A tyrosine on one of the target's strands lies amid a site rich in aromatic rings, with several arginines nearby. The target is a cystatin domain-containing protein from Solanum, possibly just one domain of it, and the design is a helical minibinder of 87 residues. Every structure and outcome here is a computed prediction, plausible but untested by experiment.

Target: MYRDACIKYYRQLEESDGFDFDEYPGACMLTPIYPIMGFELFPNFVDRIKGYASLAIKQYFGNDGKERTVTEIVRLNAGGPRDFAYYITFKINNEGKEETFQAKVERTIGRTLQVPMCRRKV

Starting binder: NIKEMLKEMFKKMDKQEIRDFFYYTYYAHLEWLKKKGFSKEEITKTLEKMIDLYKSIAKDMNVFESEKSMEKFFDFMKKVRKNALKQ

Each mutant is made from the best design so far, the incumbent, and compared with it.

## Mutant 1: E31->Y

How does E31->Y stack up against the incumbent on predicted binding? It is roughly level, so the incumbent stays. On the binder's second helix, glutamate and tyrosine both rest against the target's M37, and the ring finds no additional partner.

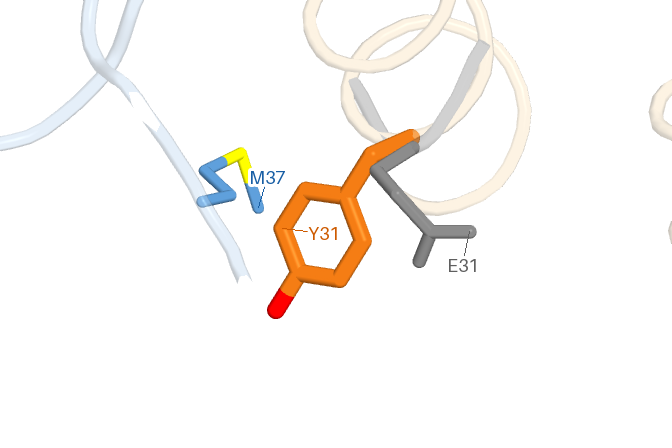
E31->Y beside target M37, with the old side chain in gray, the new one in orange and target residues in blue. The close-ups each come from a single predicted structure, whose polar contacts are dashed; the description keeps to bonds found in a majority of the models.

## Mutant 2: T25->V + W32->I

What does T25->V + W32->I do to predicted binding? It erodes it severely, and the pair is dropped. In the second helix, T25 touches target Y24 and Y34, while W32 covers the target's N-terminus and E23 to P25. The mutant has no reliable placement on the target, so contacts cannot show which mutation is responsible.

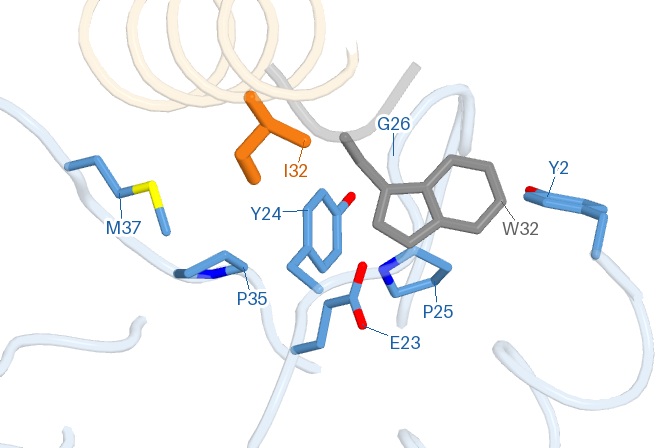
W32->I near target Y2, E23, Y24 and P25.

## Mutant 3: Y24->N

Would you expect Y24->N to destabilise the complex? No, modelled stability is about the same, and the incumbent stands. Asparagine at this second-helix position still meets target Y34 and I36, which suggests that the ring contributes little in this pose.

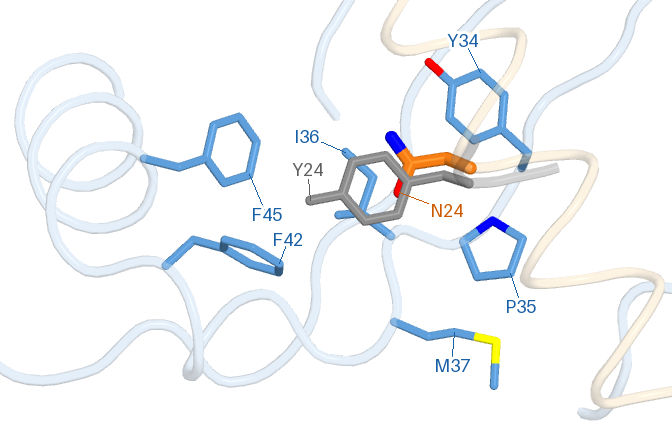
Y24->N near target Y34 and I36.

## Mutant 4: F21->W + E31->A

Is predicted binding better after F21->W + E31->A? No, it is worse, and neither is kept. Binder F21 lies against target Y34, and E31 against M37. Tryptophan may crowd the first contact, or alanine may fall short of the second, but the model settles on no pose to tell us.

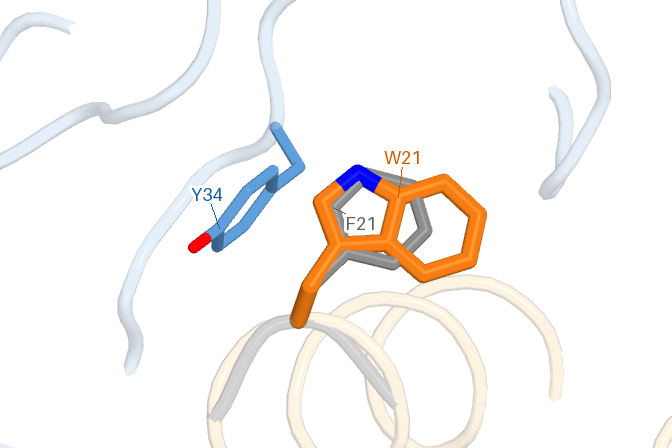
F21->W beside target Y34.

## Mutant 5: Y54->F

Where does Y54->F stand against the incumbent? Predicted binding is about level, so tyrosine stays. Neither ring at this third-helix position makes lasting contact with the target. Elsewhere, binder K12 settles against target D83, already its salt-bridge partner, without evident benefit.

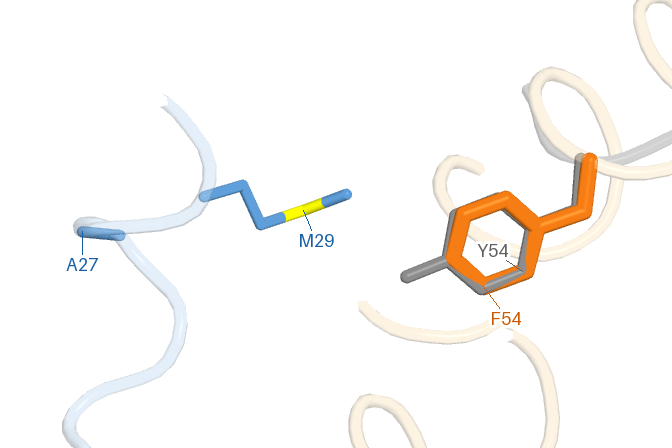
Y54->F with target A27 and M29.

## Mutant 6: E17->F + Y54->T

How does E17->F + Y54->T change binding? The predicted loss is large, and both are discarded. E17, in the second helix, forms a salt bridge with target R107 that phenylalanine cannot replace. Threonine at 54 might also loosen the binder's own core, and with no trustworthy pose either explanation remains possible.

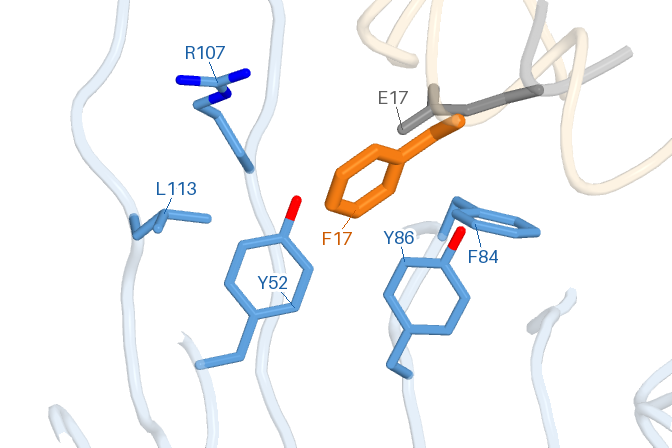
E17->F among target Y52, F84, Y86 and R107.

## Mutant 7: T25->V + F38->Y

Is T25->V + F38->Y likely to destabilise the complex? No, computed stability hardly moves, and the incumbent remains. Valine keeps target Y34 and trades target Y24 for A27. The binder's loop residue 38 lets go of target M1, and binder H29 leaves target Y2. Since valine is tolerated here, suspicion for mutant 2 shifts toward its isoleucine.

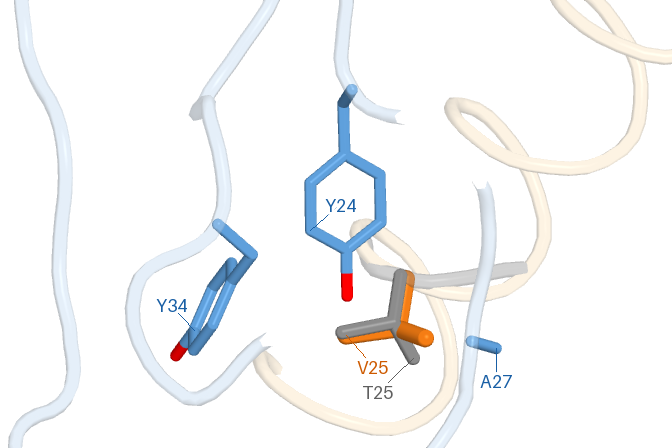
T25->V near target Y24, A27 and Y34.

## Mutant 8: M13->L + W32->A

Does M13->L + W32->A improve predicted binding? Yes, greatly, and this becomes the incumbent. In the loop after the binder's first helix, leucine keeps target F84 and adds R107. Alanine gives up tryptophan's broad footprint and its hydrogen bond to target E23, touching only target Y24.

Elsewhere, binder M9 reaches target F84, D20 meets F45, and E17 hydrogen-bonds to Y52, although a few contacts go, including binder K12's hydrogen bond to the target's R82 backbone. Removing bulk may let the helix seat differently, but the credit cannot be divided between the two mutations.

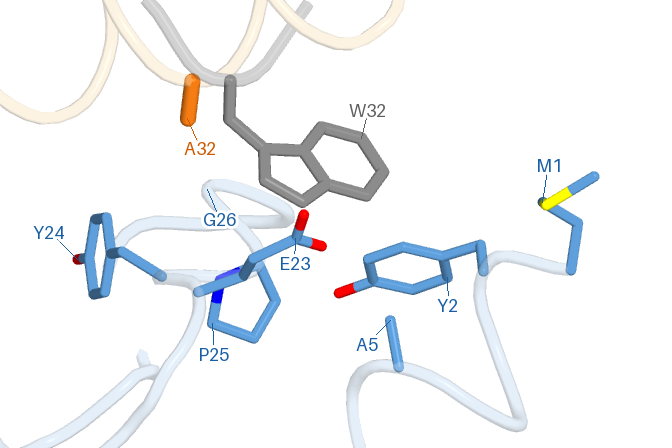
W32->A near target M1, Y2, E23, Y24 and P25.

## Mutant 9: K35->D + K36->I

How does K35->D + K36->I compare with the incumbent? It falls far behind in predicted binding and is set aside. Late in the second helix, K35 forms a salt bridge with target E23, and K36 leans on P25. Aspartate would face a like charge, a plausible cost, though no dependable pose emerges to confirm it.

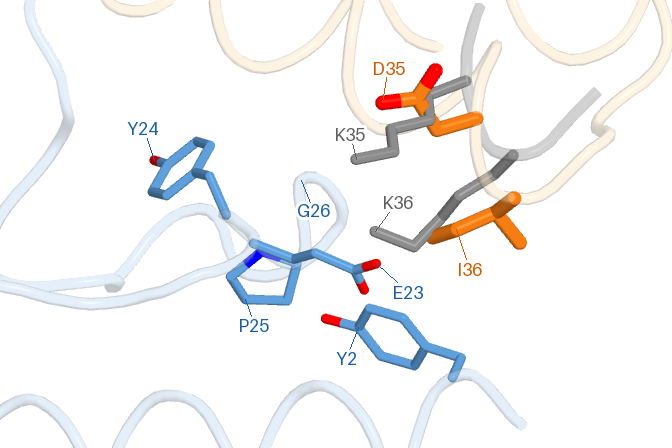
K35->D + K36->I near target E23 and P25.

## Mutant 10: Y54->M

What effect does Y54->M have on binding? It is predicted to weaken it, so tyrosine is retained. In the current incumbent, binder Y54 touches target M29. Methionine loses that contact, as does binder I2, while binder K35 gains only some packing against target E23. A rigid ring may hold this patch together better than a flexible chain.

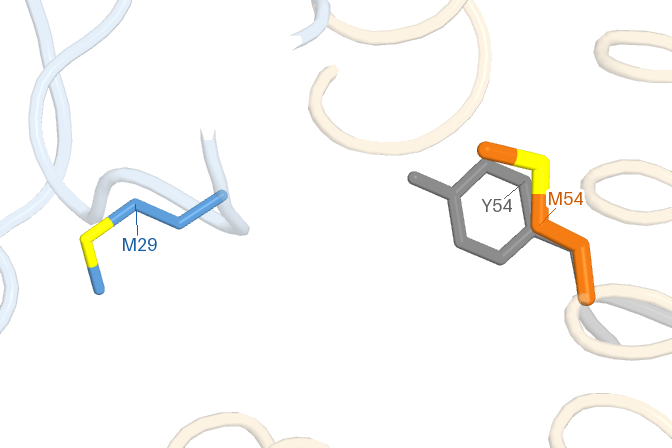
Y54->M near target M29.

## Mutant 11: E17->H + K35->A

Should E17->H + K35->A destabilise the complex? Yes, the model predicts a large loss, and the incumbent holds. Binder E17 now pairs with target R48 and R107 and hydrogen-bonds to Y52, while K35 pairs with E23. Both charges go, and no convincing pose remains. Losing the glutamate is a suspect shared with mutant 6, though neither tests it alone.

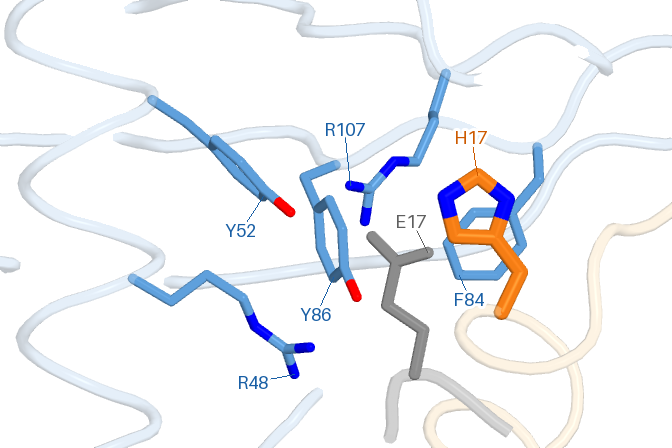
E17->H among target R48, Y52 and R107.

## Mutant 12: Y23->W + A28->Q

Is binding expected to be better with Y23->W + A28->Q? No, it is far worse, and the pair is rejected. Along the second helix, Y23 rests on target F42, and A28 nestles against target Y24 and P35. Both replacements are larger, so crowding is a reasonable guess, but the mutant cannot be placed with confidence.

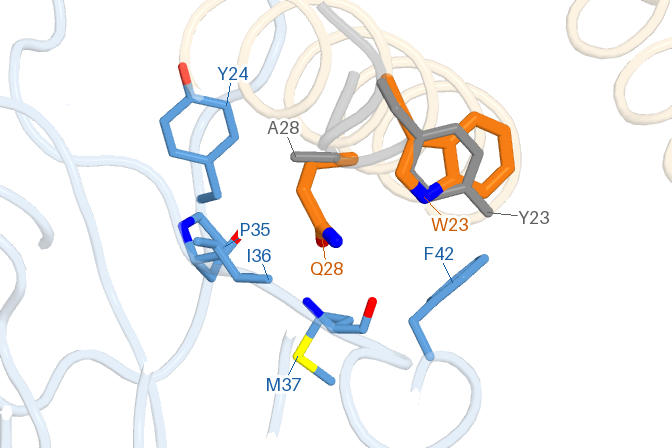
Y23->W + A28->Q near target Y24, P35 and F42.

## Mutant 13: Y24->N + Y27->K

How does Y24->N + Y27->K measure up on predicted binding? It trails the incumbent and is not kept. Binder Y24 now lies against target I36, F39 and F45, whereas asparagine reaches Y34 and I36 but neither phenylalanine. Lysine only grazes target M37, where Y27 sits. Asparagine was harmless earlier, so either the lysine is costly or the ring at 24 has come to matter.

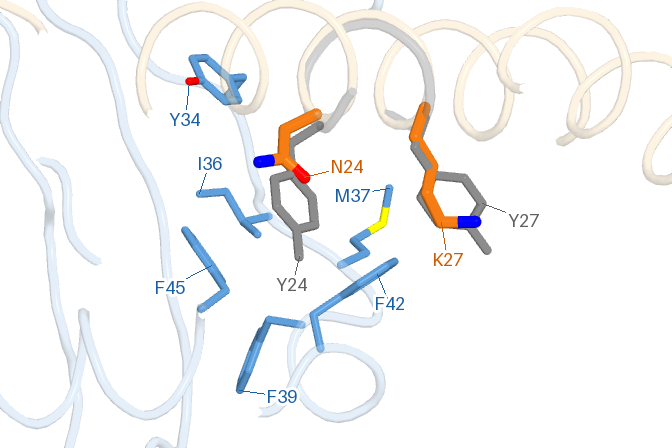
Y24->N + Y27->K near target I36, M37, F39 and F45.

## Mutant 14: Y24->F

What does Y24->F do to binding? It boosts it in the prediction, giving a new incumbent. Phenylalanine keeps target I36, F39 and F45 and adds Y34 and F42. Without the hydroxyl, the ring may fit more comfortably in this greasy cluster.

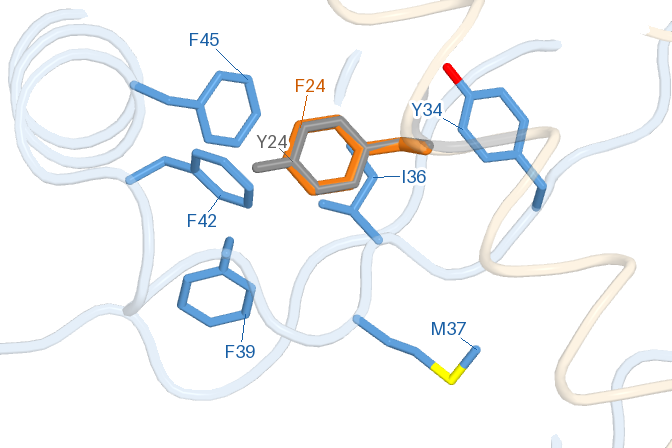
Y24->F among target Y34, I36, F39, F42 and F45.

## Mutant 15: D14->P + H29->D

Would D14->P + H29->D destabilise the complex? No, it is predicted to stabilise it, and both are carried forward. Proline, in the binder's loop, trades a salt bridge with target R48 for packing against R107 and R111. In the second helix, aspartate keeps target G26 and hydrogen-bonds to target Y24 and the A27 backbone.

Binder L13 also gains a backbone hydrogen bond to target R111, and binder E17 loses R48 but bonds to Y86. A stiffer loop, the new hydrogen bonds, or both could explain the gain.

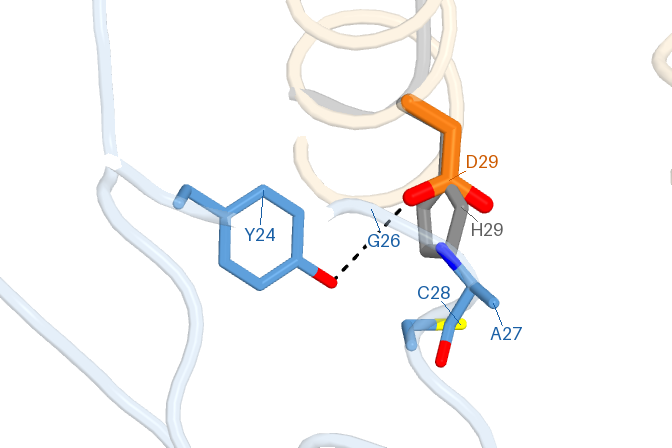
H29->D near target Y24, G26 and A27.

## Mutant 16: F24->Y

Is predicted binding better after F24->Y? No, it is essentially unchanged, so phenylalanine stays. Tyrosine keeps target I36, F39 and F45, swapping F42 for Y34. This tempers mutant 14, since the hydroxyl's cost seems to depend on the surrounding design.

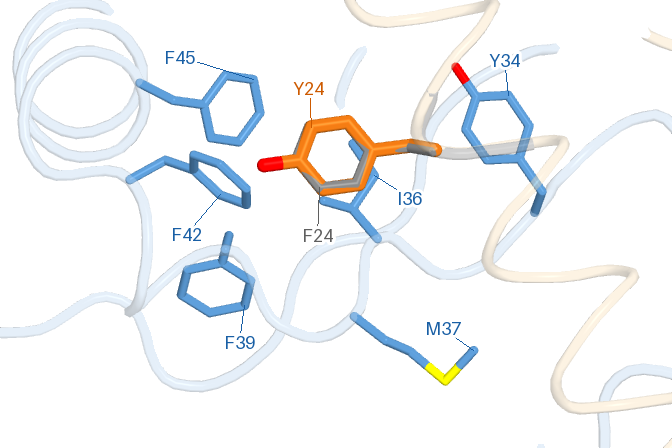
F24->Y among target Y34, I36, F39, F42 and F45.

## The resulting design

The overall best is mutant 15, carrying M13->L + D14->P + Y24->F + H29->D + W32->A. Its interface is confidently modelled, and its predicted binding is far better than the starting design's.

Final binder: NIKEMLKEMFKKLPKQEIRDFFYFTYYADLEALKKKGFSKEEITKTLEKMIDLYKSIAKDMNVFESEKSMEKFFDFMKKVRKNALKQ

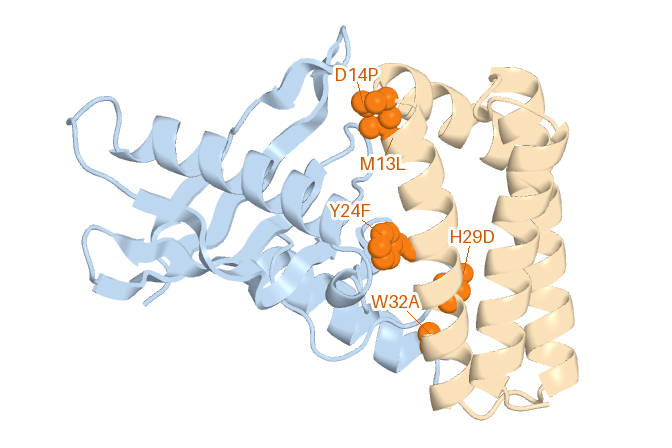
The final complex, with the target in pale blue, the binder in pale orange and side chains that differ from the start as orange spheres.

## What this target wants

The predictions favor a helix with an aromatic face. A ring at binder position 24 fills the cluster of target I36, F39, F42 and F45, with phenylalanine at least as good as tyrosine. Binder F21, Y23 and Y27 flank it, meeting target Y34, F42 and M37. Small side chains at binder 28 and 32 appear to suit the surface near target Y24, with aspartate at 29 supplying hydrogen bonds.

At the other end, the favored design sets leucine and proline at 13 and 14 against target F84, R107 and R111. Its glutamate at 17 engages target R107, Y52 and Y86, while binder D20 pairs with target R48 and binder K12 with target D83.

The models argue against removing the charges at binder 17 and 35, enlarging 21, 23 or 28, placing isoleucine at 32, or losing the ring at 54. Most of these warnings come from paired mutations, so they apply more firmly to the combinations tried than to any one position.